Designing a minibinder for a Chloroflexota DNA-binding protein

The target is a DNA-binding protein from Chloroflexota, or possibly one domain of it.

Target sequence: MEVDGFVVDMLRGEQIIEIQTQNFSALKRKLNQLIQAHSVRLIYPIALERWIIKQDSRRRSPKRGHVTHVFNELVYLHHLMGHPNFSLQVLMIRDEEIRINDGKGSWRRGGWSIQDRRLLDVVESVLFETVDDLKKLLPDELPTTFTAAQLARCLKQKRPVAQRMVYCLRHMGAITQVGKLGRAYLYAR

Starting binder: MSLHKQLKQYIYSELDVEELAEQIAKSSLSEEEYRATSEFYRKNNPEAYEEFTRFYEKFKKERQ

Computed backbone of the complex, before any changes:
Amino acid sequence: MEVDGFVVDMLRGEQIIEIQTQNFSALKRKLNQLIQAHSVRLIYPIALERWIIKQDSRRRSPKRGHVTHVFNELVYLHHLMGHPNFSLQVLMIRDEEIRINDGKGSWRRGGWSIQDRRLLDVVESVLFETVDDLKKLLPDELPTTFTAAQLARCLKQKRPVAQRMVYCLRHMGAITQVGKLGRAYLYAR
Amino acid sequence: MSLHKQLKQYIYSELDVEELAEQIAKSSLSEEEYRATSEFYRKNNPEAYEEFTRFYEKFKKERQ
């Protein structure tokens, strides 16, 4: 389908639905333009569970996805949140990642390339229509003032996830930078 | 079928059948999208297949 010179994945009524599996930075110009005249829903899958398929093996990845992993990509599009024409939908999925040994892959995968991914199941759908919907991802046990390190511990997620979350929420106006605790920035919720 | 196409088919199954049929009937790629969507319903939701086919033919005629 084509809208305003862009190819779009789907329409639901007058709402544009875009499905992006990675690389939100590539959507910036397209979505900035489309939201001016159209309702846009961006759909992003996160693998809650992933199976790694190699020639002679199938194993479950020890890495589990989390809804806050959306901030790994949302850093490129955070300015769209709060626009009345933009909404973000995260699909928590189970998938299989098929790898081939062609020596062209990353060093972290020992040269194995990702050939394909297959959808097994959609476990959950989480819709973010407003900045406040994203702010609700802050855990209830998080103190009123907090560091990114404290957020990472409360979420049980790695520090970079919490750092990207804080970055996005601050630029959206959902939290404020209020000082420092030692060398770490301090935020208020 | 790529993950992107598989997710697109999943989202189609979440839409209202009448609304989706209208959208596809008015699309410039209506025949291609109709075949893909009807095959998905036929395999995964036969009850919706009958409704989808009926609504699609209705909206296709109204477009003419």

Every structure and every verdict on binding here comes from computation, not measurement.

Round 1. Q: What does the binder swap Glu19Phe, in helix 2, do? A: The modelled interaction gets weaker, so the starting binder remains the parent sequence. Glu19 hydrogen-bonds to the backbone of target Gly13, which a phenylalanine ring cannot do. That loss may be the cause, but the variant cannot be placed reliably on the target.

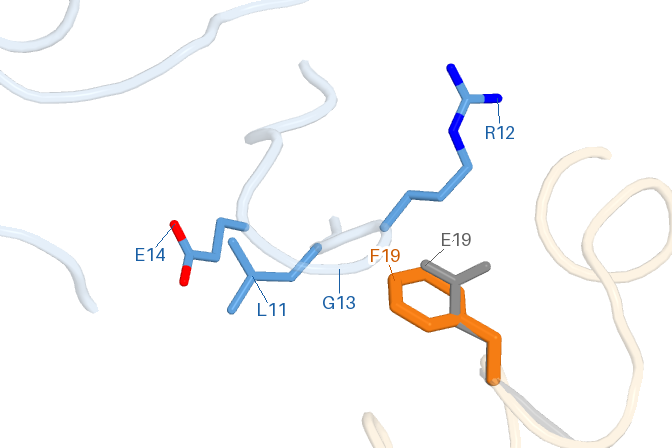
Glu19Phe laid onto the parent's pose, with the old side chain gray, the new one orange and target Leu11 to Glu14 blue. Throughout, dashed lines are the polar contacts of just the one model drawn; the discussion ignores those that don't recur across predictions.

Round 2. Q: How does Glu32Gln, in helix 3, fare? A: It scores above the parent sequence and replaces it. The glutamate has no consistent partner, whereas glutamine rests against target Met1 and hydrogen-bonds to the backbone of target Glu2. A neutral amide that can donate a hydrogen bond probably suits this acidic neighbor better. Binder Leu20 and Ser27 also gain contacts with target Arg12 and Gly13, respectively.

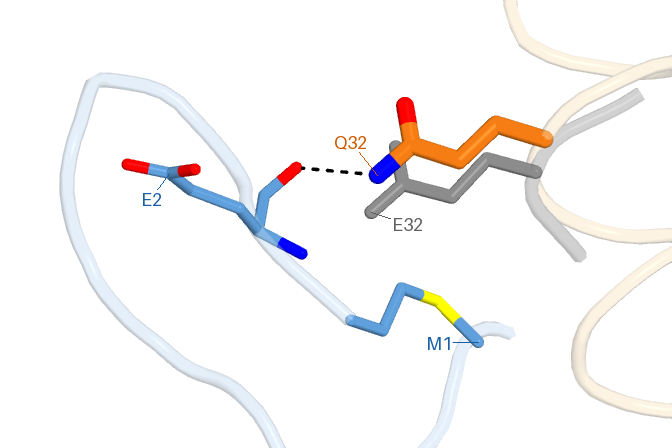
Glu32Gln beside target Met1 and Glu2, with the old binder laid onto the new pose.

Round 3. Q: What about Lys8Met in helix 1 with Glu33Ser in helix 3? A: The pair is predicted to stabilize the complex and is kept. Methionine gives up lysine's hydrogen bond to the backbone of target Asp9 but still lies against target Met10 and Ile19, plausibly a better home for an uncharged chain. Serine bonds to the target backbone at Leu11 and Gly13, where glutamate uses Arg12 and Gly13. Among other shifts, binder Glu14 gains a salt bridge to target Arg12. Neither swap can be credited alone.

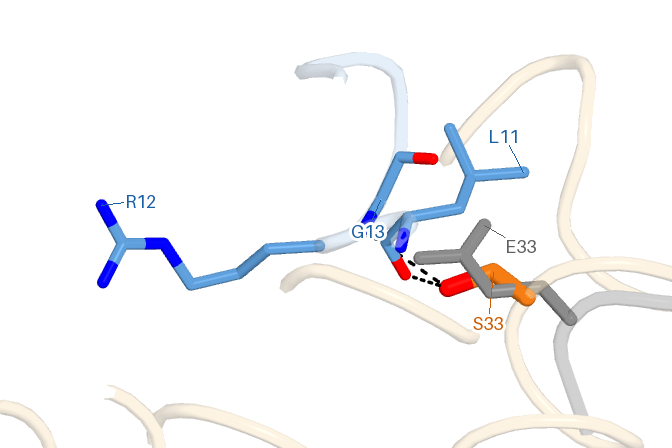
Glu33Ser with target Leu11, Arg12 and Gly13.

Round 4. Q: What happens with Gln32Glu and Ser33Asp, both in helix 3? A: The variant scores far below the parent sequence and is dropped. In the parent, these side chains hydrogen-bond to the target backbone at Glu2, Leu11 and Gly13. Carboxylates cannot donate hydrogen bonds and may be repelled by nearby target glutamates, though the variant's pose is too uncertain to confirm this.

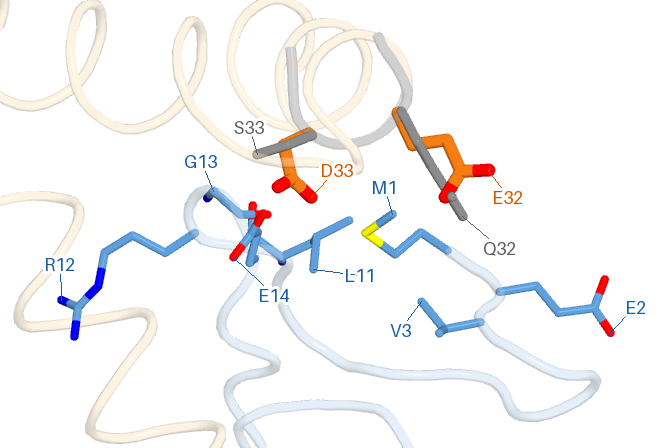
Gln32Glu and Ser33Asp laid onto the parent's pose, near target Met1 to Val3 and Leu11 to Glu14.

Round 5. Q: How do Leu15Trp, in the loop after helix 1, and Gln23Leu, in helix 2, perform? A: The modelled interaction gets stronger, and both carry forward. Leu15 only grazes target Arg12, while the broad tryptophan ring covers target Met10, Arg12 and Ile17. Binder position 23 trades a hydrogen bond to that arginine's backbone for packing against it, and the arginine's salt bridge passes from binder Glu14 to Glu19. Burying more surface may explain the joint gain.

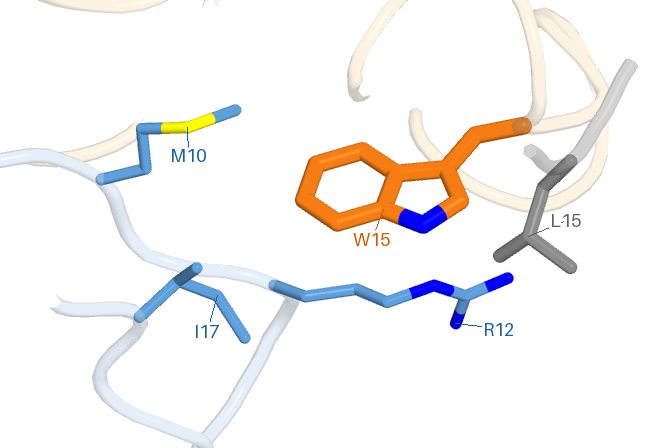
Leu15Trp with target Met10, Arg12 and Ile17.

Round 6. Q: What comes of Ile24Val and Lys26Asn in helix 2? A: They score about level with the parent sequence, which stays. Before and after, binder position 24 only brushes the target around Gly13, and position 26 around target Glu14, so there is probably little to gain or lose.

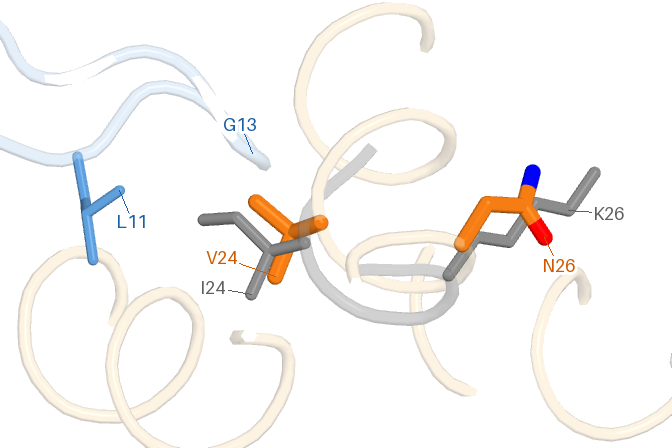
Ile24Val and Lys26Asn with target Leu11 and Gly13.

Round 7. Q: And Met8Ile in helix 1 with Ser33Tyr in helix 3? A: The calculation strongly disfavors the pair, and it is discarded. Isoleucine keeps methionine's partners, target Met10 and Ile19, while tyrosine reaches beyond target Leu11 to Gly13 and Glu14. However, binder Ser27 loses its hold on target Gly13, and binder Leu29 on target Leu11. The bulky ring may crowd out this binder loop, although the branched isoleucine could also contribute.

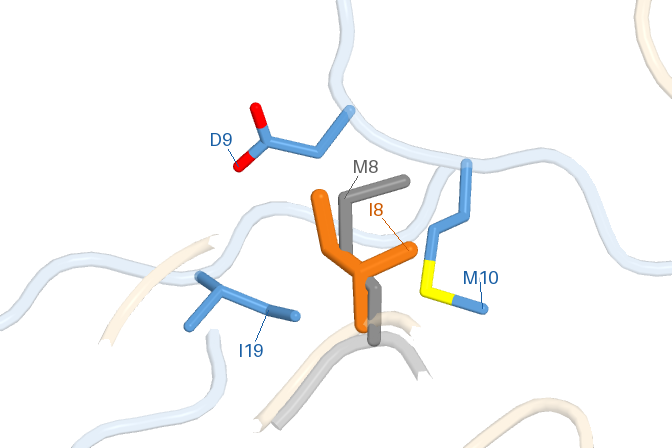
Met8Ile with target Asp9, Met10 and Ile19.

Round 8. Q: What is the effect of Ile11Thr in helix 1? A: The modelled interaction is essentially unchanged, and the swap is not kept. Isoleucine touches target Met10 and Ile43, while the smaller, more polar threonine reaches only Met10. The second contact therefore seems dispensable.

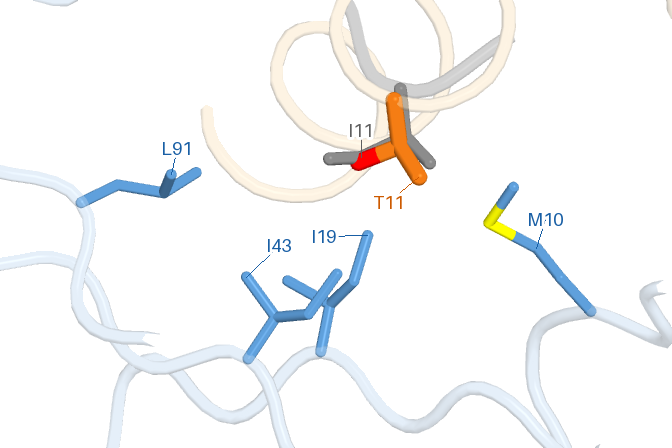
Ile11Thr with target Met10, Ile19, Ile43 and Leu91.

Round 9. Q: How does Leu3Ile, early in helix 1, compare? A: It is neither favored nor disfavored, so leucine stays. Both isomers lie against target Arg117 and Leu119, with isoleucine exchanging target Ile93 for Asp95. The site appears to accept either shape.

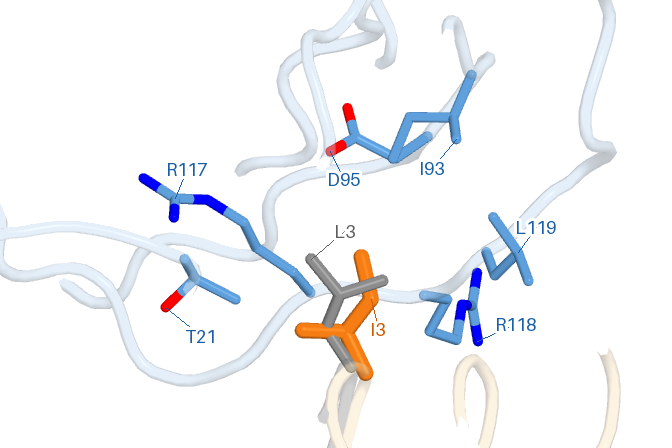
Leu3Ile among target residues including Ile93, Asp95, Arg117 and Leu119.

Round 10. Q: What do Leu3Trp and Leu7Ile do in helix 1? A: Predicted stability hardly moves, and the parent sequence stands. Tryptophan leaves target Leu119 but adds target Thr21, Pro45, Arg118 and a hydrogen bond to Asp95, while Ile7 adds target Ile93. Losses elsewhere may offset this, including binder His4's hydrogen bond to target Ile19 and binder Glu19's salt bridge to target Arg12.

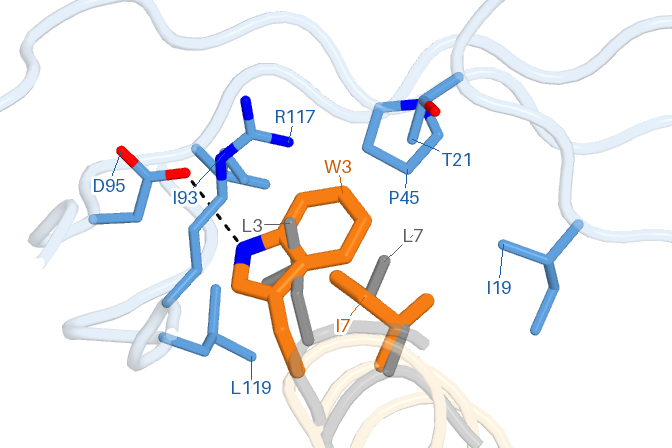
Leu3Trp and Leu7Ile with target residues including Thr21, Pro45, Ile93 and Asp95.

Round 11. Q: What if Leu7Ile comes with Leu29Tyr, in the loop before helix 3? A: This pair is favored by the calculation and joins the parent sequence. Ile7 keeps target Ile19 and Pro45 but lets go of Leu119. Tyr29 retains leucine's contact with target Leu11 and extends to target Val3, as binder Ser33 parts from Leu11. A ring spanning these hydrophobic residues may help, but it is not tested alone.

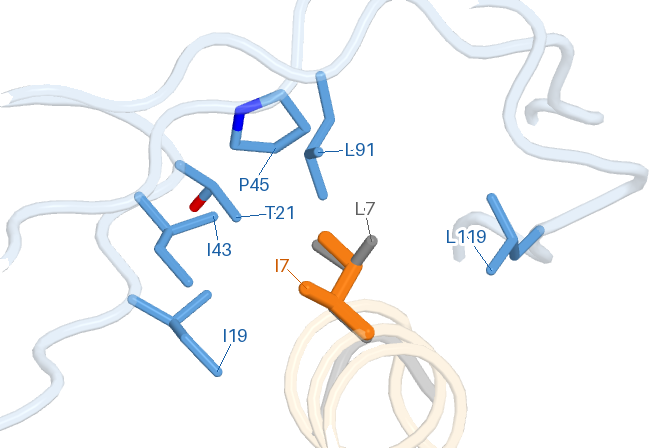
Leu7Ile among target residues including Ile19, Pro45 and Leu119.

Round 12. Q: How do Tyr10His in helix 1 and Leu23Gln in helix 2 fare? A: They are predicted to destabilize the complex and are set aside. Tyr10 lies across target Leu91 and Val122, whereas histidine reaches only Val122. Glutamine replaces leucine's packing against target Arg12 with a hydrogen bond. Both swaps reduce nonpolar contact, so either could be responsible.

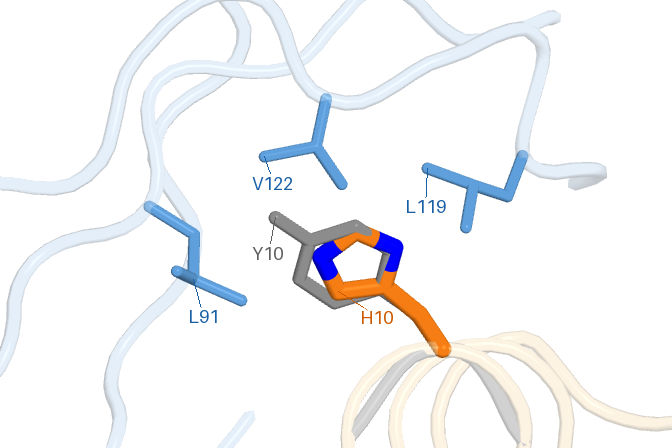
Tyr10His with target Leu91, Leu119 and Val122.

Round 13. Q: What follows from Ile7Leu and Tyr12Ala in helix 1? A: The variant scores below the parent sequence and is not kept. Leucine regains target Leu119, but alanine scarcely reaches target Met10, where Tyr12 rests. Binder Tyr10 also loses target Leu91. The missing aromatic contacts may outweigh the restored one, though the swaps' effects cannot be separated.

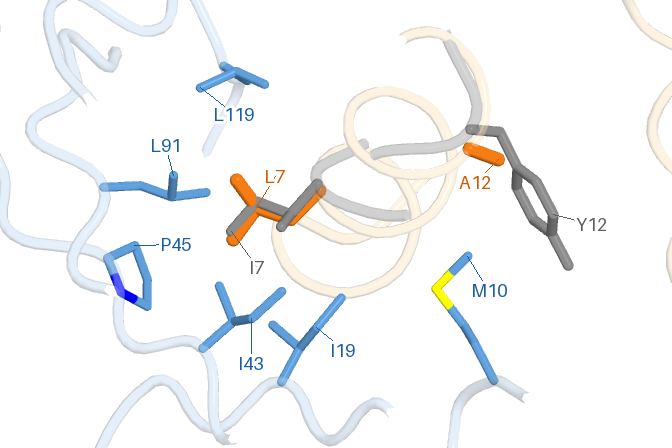
Ile7Leu and Tyr12Ala with target residues including Met10, Ile19, Leu91 and Leu119.

Round 14. Q: What does Gln6Glu do in helix 1? A: The modelled interaction stays about as strong, and glutamine remains. Both side chains sit against target Arg118 and Leu119 and hydrogen-bond to the latter's backbone. The added charge brings no evident benefit, despite the nearby arginine.

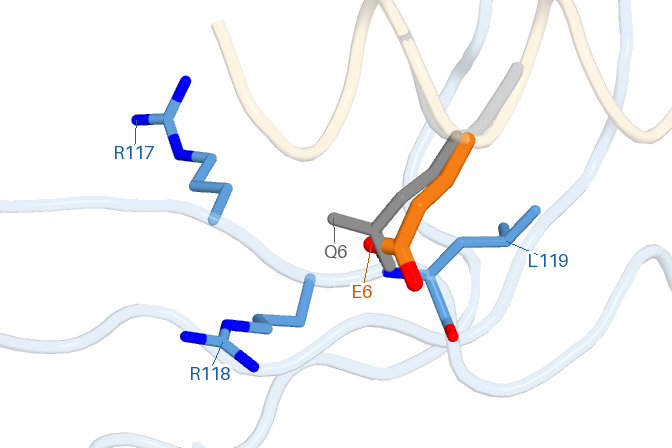
Gln6Glu with target Arg117, Arg118 and Leu119.

Round 15. Q: How does Ser28His, in the loop before helix 3, compare? A: It scores much like the parent sequence, which is retained. Either residue hydrogen-bonds to target Glu14 through both its backbone and its side chain. Histidine also leans against that glutamate, apparently adding little.

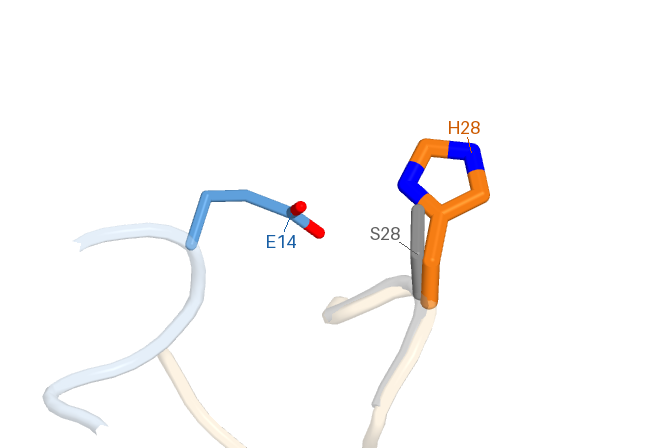
Ser28His with target Glu14.

The best design comes from round 11 and scores far above the start. It carries Leu7Ile, Lys8Met, Leu15Trp, Gln23Leu, Leu29Tyr, Glu32Gln and Glu33Ser.

Final binder: MSLHKQIMQYIYSEWDVEELAELIAKSSYSEQSYRATSEFYRKNNPEAYEEFTRFYEKFKKERQ

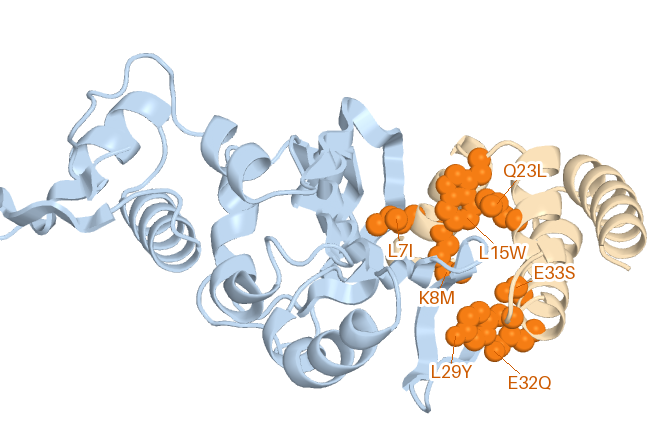
The final complex, with the target pale blue, the binder pale orange and side chains that differ from the start as orange spheres.

The predictions favor a binder whose first helix lays a hydrophobic face on the target's strands. Binder Ile7 and Met8 cover target Met10, Ile19 and Pro45, flanked by binder Tyr10 on target Leu91 and Val122 and binder Tyr12 on target Met10. Around target Arg12, they favor a large ring at binder position 15, glutamate at 19 and leucine at 23. Further along, the preferred binder has Tyr29 over target Val3 and Leu11, a neutral amide at 32 for the backbone of target Glu2, and a small serine at 33. Binder His4, Gln6, Ser27 and Ser28 supply further hydrogen bonds. Only the preferences at 19 and 32 rest on single swaps; the others are inferred from pairs.

Binder positions 3, 6, 11, 24, 26 and 28 tolerate the swaps tried, and extra contacts alone do not ensure a predicted gain. The calculations argue against phenylalanine at 19 and an acid at 32 and, less certainly, against acidic or bulky residues at 33 and smaller replacements for the tyrosines at 10 and 12.